Fitting a nanobody to a Spo0A C-terminal domain protein

A surface that mixes charged and aromatic side chains poses an awkward problem: a binder has to cover the greasy patches while compensating any charge it cuts off from water. The largely helical site here, on a sporulation initiation factor Spo0A C-terminal domain-containing protein from Eubacteriales, is of that kind. All structures and binding outcomes below come from a structure prediction model, and none is measured.

Target sequence: MSTVSNRAINDYLSEVGIYHSSRAYEFLLIGIRAILDGAVDRYRAGAIYDYVANQAGVKSDQVDRAIRQAIRKTASPISNKEFLIRAADELKFTADANAFLFAGPSESSG

Starting nanobody: QVQLQESGGGLVQPGGSLRLSCAASGDVSSIVGIGWYRQSPGKQRELVATITWFDITKHVYSVKGRFTISRENAKNAWYLQMNSLKPEDTGVYYCHARLRDVPGSWGQGTQVTVSS

A model of the two together, with the target as the first chain:
Amino acid sequence: MSTVSNRAINDYLSEVGIYHSSRAYEFLLIGIRAILDGAVDRYRAGAIYDYVANQAGVKSDQVDRAIRQAIRKTASPISNKEFLIRAADELKFTADANAFLFAGPSESSG
Amino acid sequence: QVQLQESGGGLVQPGGSLRLSCAASGDVSSIVGIGWYRQSPGKQRELVATITWFDITKHVYSVKGRFTISRENAKNAWYLQMNSLKPEDTGVYYCHARLRDVPGSWGQGTQVTVSS
């Protein structure tokens, strides 16, 4: 299990302009969590959508469409897959940095 | 894959300012985030500030409000604006790039000395 909390994912989505009111919010939370936890192959967008769709009780094309609409509103010109991969990478980078900030020199978390 | 070059260090009086630069070349699209680190004499290297591709920034408490990390995409460059410098800020400052799927890259460092 990843050390990145669901609160951290929520804060990240808010910082990039995706809020609880977005239709895609739940899909993004599930998808980013799945990538962070290693539950899906992050380089296969279809696998991510299938996983999210199964968890949320919807069709995979509904996941794809909703995420695309949410990302379009952030003024980011990147694909759904690239957004999901970057979000997971950045959350892990931030979590690792935060552990370093609070742990000080005596801690060994990376 | 990614080469980093720091610049902007030097000697400055307490209360002064410096701006450190970190220029990246190579496969810059692989950069997940940039961190500034410093190593003071007799101490271990410590994180100072981080910035992600989407400009999410974090600063350690001791520099919050005095230092600001930022990015300039057009030049593949990152900055650390250092204001209200104190003698305890003295050290070698390193830029580090976290890379996607490979070990990260370090610059060679730039010396910052805050002294009367």
């Amino acid at each position: 299990m990843s050390t990145v909390s669901n609160r951290a994912i929520n804060d990240y989505l808010s910082e990039v302009g995706i809020y609880h009111s977005s239709r895609a919010y739940e899909f993004l939370l599930i998808g980013i969590r799945a990538i962070l936890d290693g539950a899906v192959d992050r380089y296969r967008a279809g696998a991510i959508y299938d996983y999210v769709a199964n968890q949320a009780g919807v069709k995979s094309d509904q996941v794809d469409r909703a995420i695309r609409q949410a990302i379009r509103k952030t003024a980011s010109p990147i694909s759904n897959k690239e957004f999901l991969i970057r979000a997971a990478d950045e959350l892990k980078f931030t979590a690792d940095a935060n552990a370093f900030l609070f742990a000080g020199p005596s801690e060994s978390s990376g | 894959q990614v080469q980093l070059q720091e610049s902007g260090g030097g000697l400055v009086q307490p209360g002064g300012s410096l701006r450190l630069s970190c220029a990246a070349s190579g496969d810059v699209s692989s950069i997940v985030g940039i961190g500034w680190y410093r190593q003071s004499p007799g101490k271990q290297r410590e994180l100072v500030a981080t910035i992600t591709w989407f400009d999410i920034t974090k600063h350690v408490y001791s520099v919050k409000g005095r230092f600001t990390i930022s990015r300039e995409n057009a030049k593949n460059a990152w900055y650390l604006q250092m204001n209200s410098l104190k003698p305890e800020d003295t050290g070698v400052y390193y830029c580090h790039a976290r890379l996607r799927d490979v070990p990260g890259s370090w610059g060679q460092g730039t010396q910052v000395t805050v002294s009367s």

Numbering runs sequentially along each chain, not by an antibody scheme. Initially, the binder's Val32, Thr50, Thr52 and Arg98 surround target Phe93, while its Phe54 and Ile56 reach toward target Phe83 and Tyr12, respectively. Each step starts from the best design so far, called the parent.

The first step changes binder threonine 50 to isoleucine and arginine 100 to glutamate. Predicted affinity is lower, so the parent stays. There, Thr50 in CDR2 rests on target Phe93, and Arg100 in CDR3 forms salt bridges with target Glu82 and Asp89. Glutamate would plausibly repel both acids, but the variant has no reliable pose and the replacements cannot be judged separately.

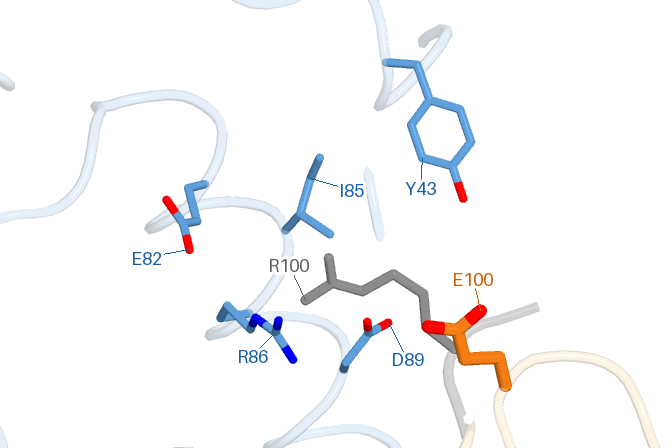
Arginine 100 to glutamate near target Glu82, Arg86 and Asp89, with the old side chain gray, the new one orange and target residues blue. Each close-up shows one of several predicted models, with close polar atoms joined by dashes; some don't hold up in repeat predictions, and the text doesn't count them.

Next come isoleucine 34 to methionine and phenylalanine 54 to valine. Predicted binding is far weaker, with no convincing placement. Binder Ile34 in CDR1 only grazes target Phe93, whereas Phe54 in CDR2 lies against target Val16, Phe83, Arg86 and Glu90. Valine may be too short to span that surface, though methionine could also contribute.

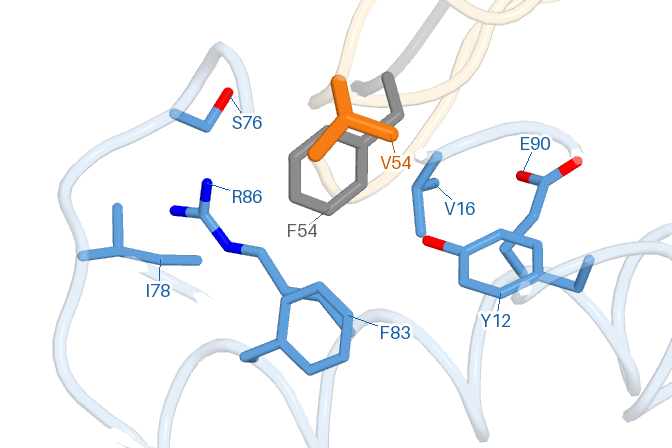
Phenylalanine 54 to valine among target Val16, Phe83, Arg86 and Glu90.

Changing glycine 33 to asparagine and isoleucine 34 to arginine makes the nanobody much less likely to bind, by the model. Both CDR1 residues originally just brush target Phe93. No trustworthy pose emerges, and such light contacts explain little; the larger polar side chains may disturb the nanobody's own structure.

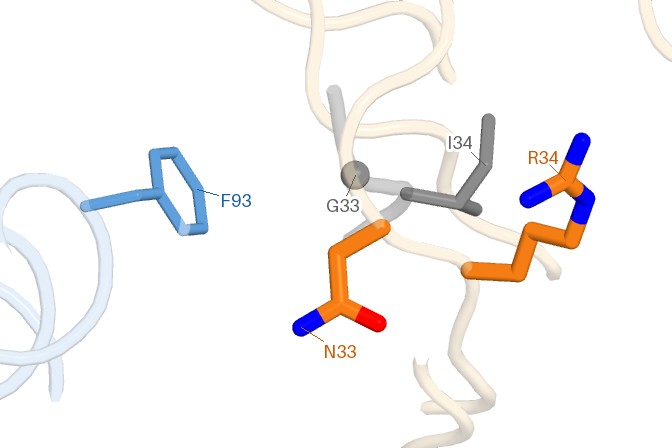
Glycine 33 to asparagine and isoleucine 34 to arginine beside target Phe93.

Phenylalanine 54 to histidine, made alone, is predicted to improve binding and gives the new parent. Histidine keeps the packing against target Val16, Phe83, Arg86 and Glu90 and the backbone hydrogen bond to Glu90, while adding hydrogen bonds to Tyr12 and Glu90. This partly polar spot apparently suits a flat ring that can also donate and accept hydrogen bonds.

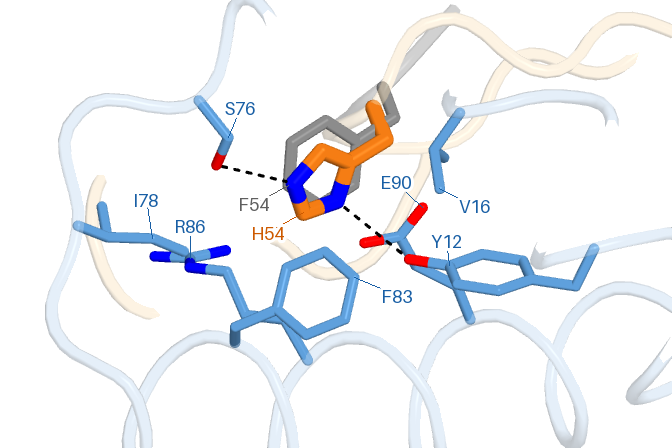
Phenylalanine 54 to histidine with target Tyr12, Val16, Phe83 and Glu90.

With lysine 58 to serine, predicted affinity is essentially unchanged, and the parent is retained. This CDR2 position trades packing on target Thr94 for a hydrogen bond to Asn98, while the binder's framework Leu47 picks up target Phe100. The gains and the loss seem to cancel.

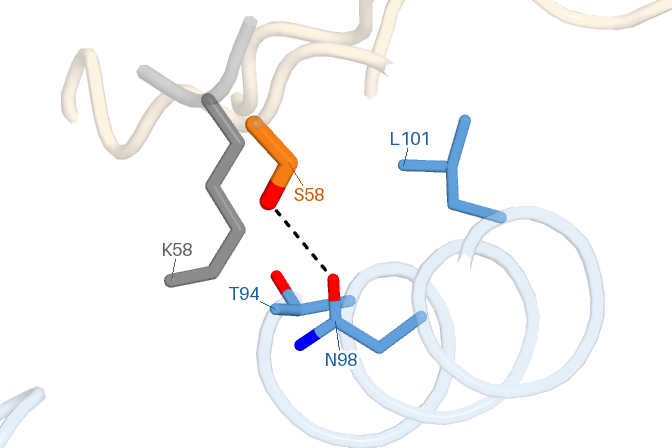
Lysine 58 to serine near target Thr94, Asn98 and Leu101.

The step combining serine 29 to asparagine and isoleucine 31 to proline outperforms the parent in silico, and both are carried forward. Binder Ser29 loses its backbone hydrogen bond to target Arg86, and neither new CDR1 residue holds a steady contact. Elsewhere, binder Tyr37 gains target Phe102, while His54 and Val60 leave target Arg86 and Leu101, respectively. These contacts do not explain the gain; proline may stiffen the loop in a useful shape.

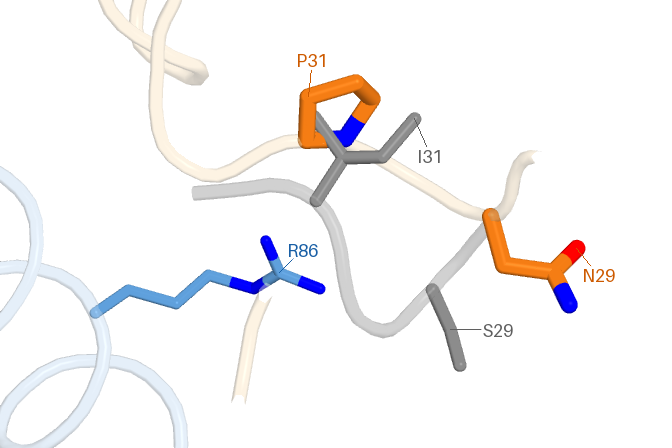
Serine 29 to asparagine and isoleucine 31 to proline near target Arg86.

Serine 30 to glycine weakens predicted binding and is dropped. The binder's serine makes only glancing contact with target Arg86, and glycine makes no lasting one. With so little contact lost, added flexibility in CDR1 is a possible cause.

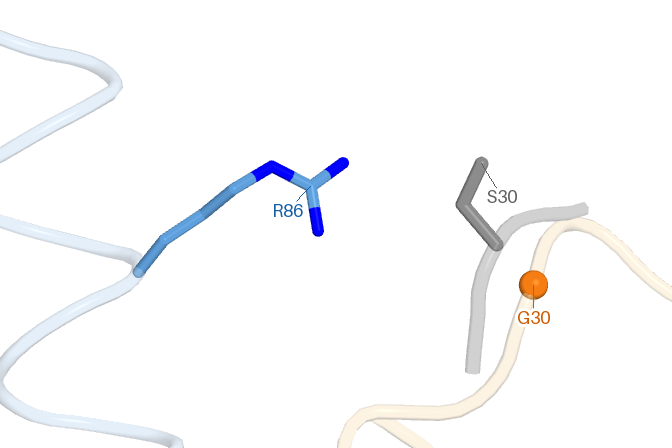
Serine 30 to glycine beside target Arg86.

Changing aspartate 101 to glycine lowers predicted affinity. The CDR3 aspartate hydrogen bonds to target Tyr43, and glycine has no side chain to do so. Binder His54 regains contact with target Arg86, but that apparently cannot offset the missing bond or a looser loop.

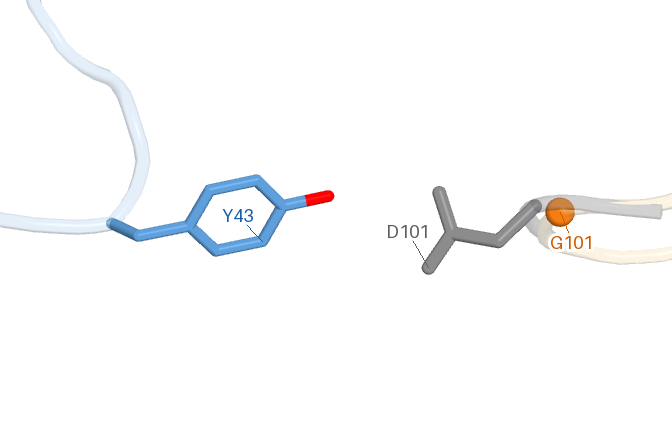
Aspartate 101 to glycine beside target Tyr43.

Threonine 52 to aspartate with isoleucine 56 to leucine is predicted to impair binding severely. In the parent's CDR2, Thr52 hydrogen bonds to target Glu90 and touches Phe93, while Ile56 leans on target Tyr12 and Glu15. The variant cannot be placed confidently. Aspartate would probably repel Glu90, although leucine may share the blame.

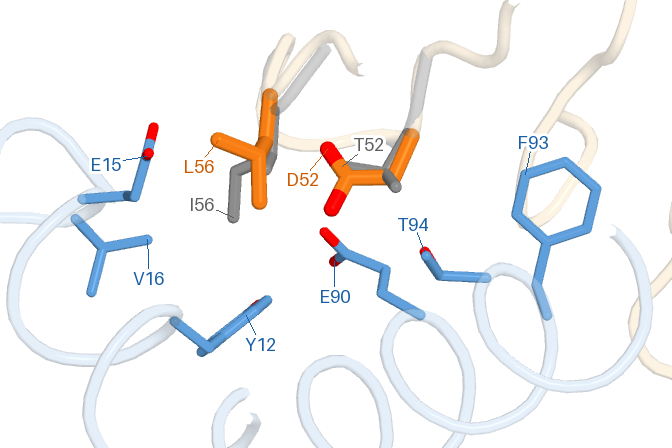
Threonine 52 to aspartate and isoleucine 56 to leucine, overlaid on the parent's pose, with target Tyr12, Glu15, Glu90 and Phe93.

The next step returns histidine 54 to phenylalanine and changes proline 103 to glutamate. Predicted binding is much weaker. Phenylalanine keeps the backbone bond but loses histidine's side-chain hydrogen bonds, here to target Tyr12, Ser76 and Glu90, and shifts from Val16 toward Ile78 and Arg86. Neighbouring contacts rearrange, including a new salt bridge from binder Lys58 to target Glu15. The result fits the earlier preference for histidine, though position 103, with no steady contact in either form, could affect CDR3 shape.

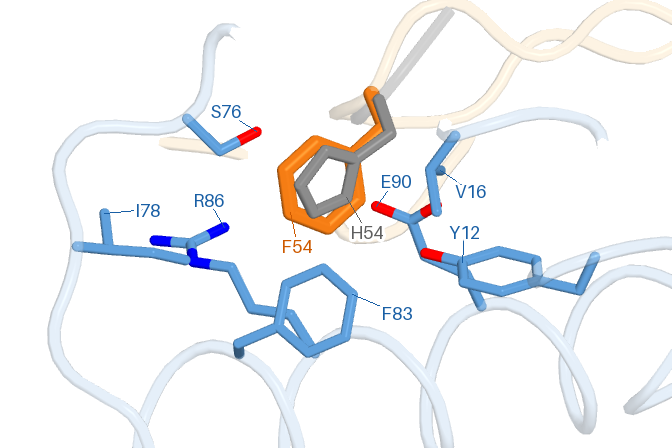
Histidine 54 to phenylalanine among target Tyr12, Ser76, Ile78, Phe83 and Glu90.

With serine 30 to aspartate and glycine 104 to aspartate, predicted affinity is higher, and this variant becomes the parent. Binder Asp30 turns a marginal contact with target Arg86 into a salt bridge, while Asp104 in CDR3, like the glycine, has no stable partner. Binder His96 also gains target Phe93, and Arg98 comes near the like-charged target Lys92. The salt bridge is the likeliest explanation, but neither replacement is tested alone.

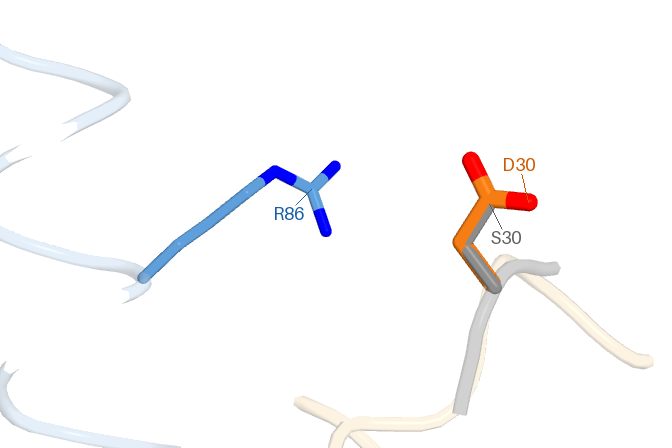
Serine 30 to aspartate beside target Arg86.

Isoleucine 34 to valine plus tryptophan 53 to aspartate underperforms badly in silico. Position 34 still only skims target Phe93. In CDR2, Trp53 covers target Ile78 and Arg86; aspartate instead pairs with Arg86 but sits close to the negative Glu90. Binder Arg100 gains contacts with target Arg86 and Asp89, yet Thr52 leaves target Phe93, and His54 loses target Phe83 and its backbone bond to Glu90. New salt bridges seem poor compensation for disrupted CDR2 packing.

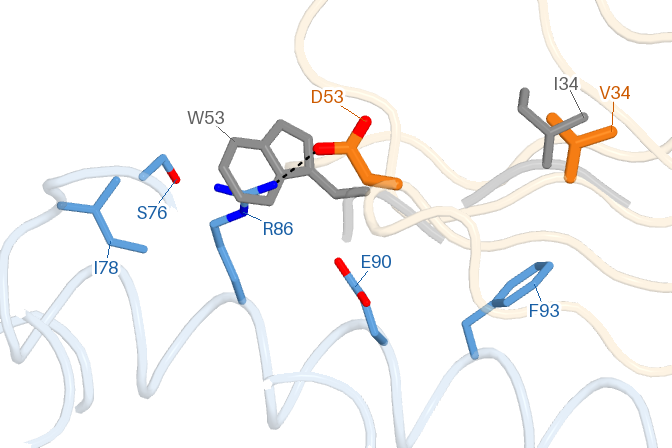
Tryptophan 53 to aspartate and isoleucine 34 to valine with target Ile78, Arg86, Glu90 and Phe93.

After tryptophan 53 to threonine and arginine 98 to methionine, predicted affinity is far lower, and no dependable pose remains. Threonine lacks the broad ring that covers target Ile78 and Arg86. Methionine might mimic the CDR3 arginine's packing on target Phe93, but not its salt bridge to target Asp96. Either loss could matter.

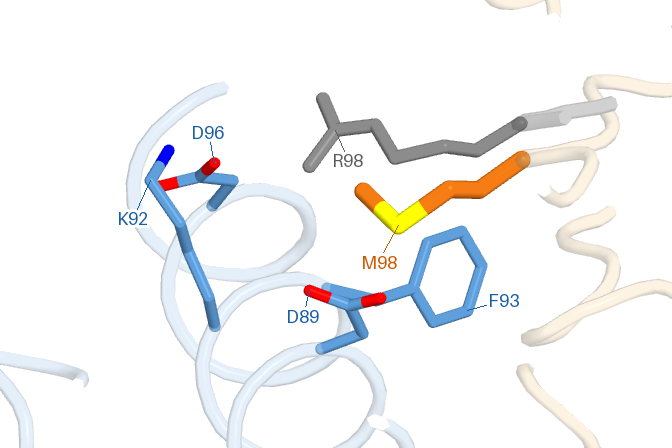
Arginine 98 to methionine near target Lys92, Phe93 and Asp96.

Changing isoleucine 51 to leucine and isoleucine 56 to leucine leaves the design less likely to bind, by the model. Binder position 51 stays at the fringe of target Phe93. Leu56 keeps target Tyr12 and Glu15 and adds Val16, and framework Arg45 reaches target Phe100. The contacts do not account for the decline; isoleucine's branching near the backbone may better support CDR2.

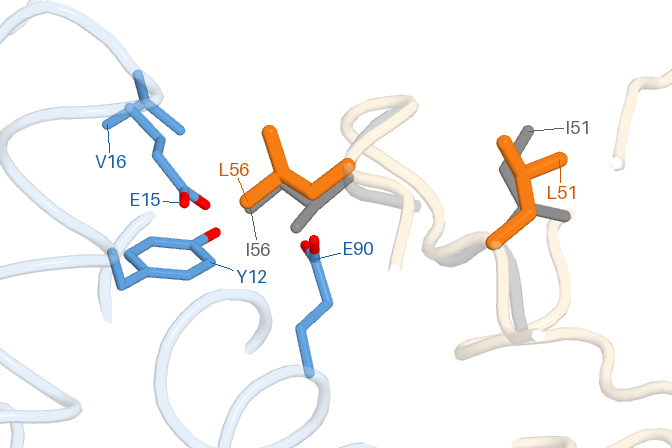
Isoleucine 56 to leucine and isoleucine 51 to leucine with target Tyr12, Glu15 and Val16.

The single replacement of valine 32 to lysine makes predicted binding far weaker. This CDR1 valine nestles against target Asp89, Glu90 and Phe93. Lysine retains only Asp89, without a salt bridge, and binder His96 loses target Phe93 too. Despite the surrounding acids, the position appears to need compact, nonpolar packing.

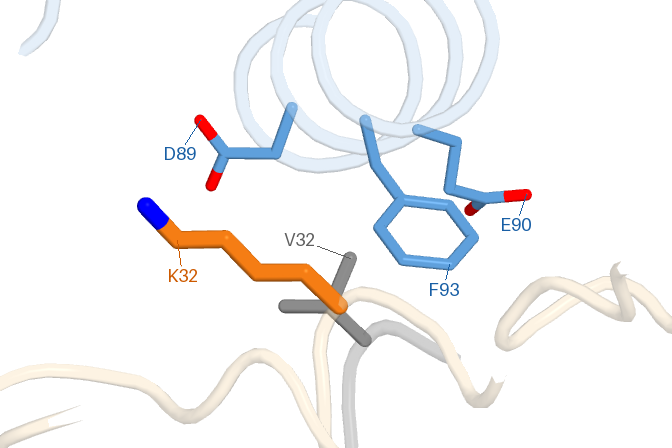
Valine 32 to lysine against target Asp89, Glu90 and Phe93.

Glycine 33 to arginine together with tryptophan 53 to tyrosine is predicted to impair binding greatly, and the model settles on no clear pose. Arginine may not fit where the binder's glycine skirts target Phe93, and tyrosine may cover target Ile78 and Arg86 less fully than tryptophan.

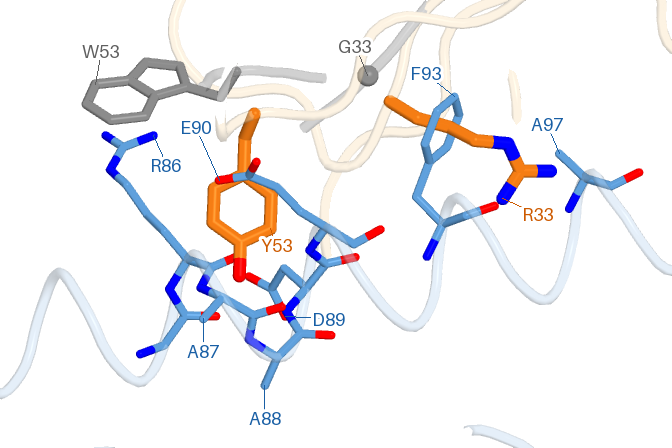
Tryptophan 53 to tyrosine and glycine 33 to arginine, overlaid on the parent's pose, near target Arg86, Asp89, Glu90 and Phe93.

Pairing glycine 35 to phenylalanine with histidine 54 to proline underperforms by a wide margin in silico, leaving the placement uncertain. Phenylalanine adds bulk where the binder's CDR1 glycine scarcely meets target Phe93. Proline cannot reproduce histidine's hydrogen bonds to target Tyr12 and Glu90 and, lacking an amide hydrogen, may also break the backbone bond.

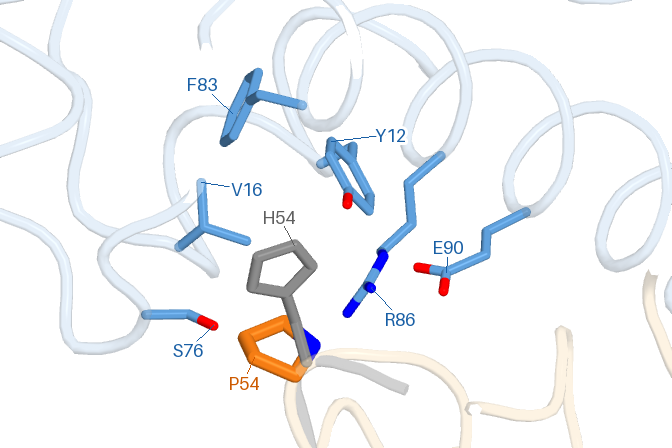
Histidine 54 to proline among target Tyr12, Val16, Phe83 and Glu90.

The best design overall carries serine 29 to asparagine, serine 30 to aspartate, isoleucine 31 to proline, phenylalanine 54 to histidine and glycine 104 to aspartate. Its predicted binding is far stronger than that of the starting nanobody, and its modelled interface is confident.

Final nanobody: QVQLQESGGGLVQPGGSLRLSCAASGDVNDPVGIGWYRQSPGKQRELVATITWHDITKHVYSVKGRFTISRENAKNAWYLQMNSLKPEDTGVYYCHARLRDVPDSWGQGTQVTVSS

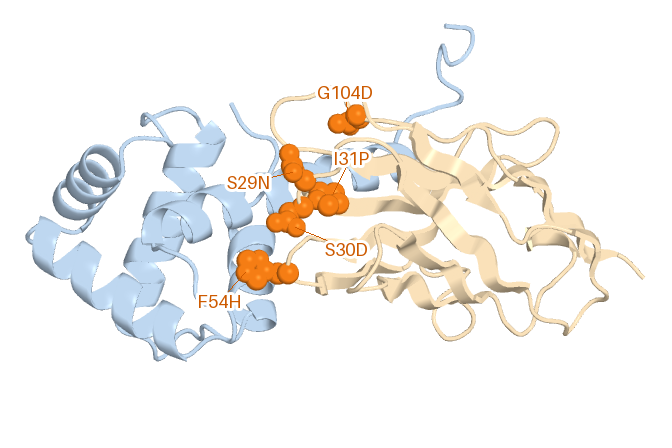
The whole final complex, with the target pale blue, the binder pale orange and side chains that differ from the start as orange spheres.

Against this target, the predictions favor a binder that packs around target Phe93 and offers hydrogen bonds to Glu90. The clearest evidence, from single replacements, supports compact, nonpolar valine at binder position 32 and histidine's hydrogen-bonding ring at 54. Paired replacements suggest keeping small threonines at 50 and 52, a broad tryptophan at 53 and isoleucine at 56. Around that core, the favored design matches binder Asp30 with target Arg86, binder Arg98 with target Asp96, and binder Arg100 with target Glu82.

The predictions disfavor lysine at binder position 32 and glycine at 30 or 101. Less certainly, they argue against acids at 52, 53 or 100, which face target acids, and against bulk in place of the glycines at 33 and 35. Added charge looks useful only where it leaves the central packing intact.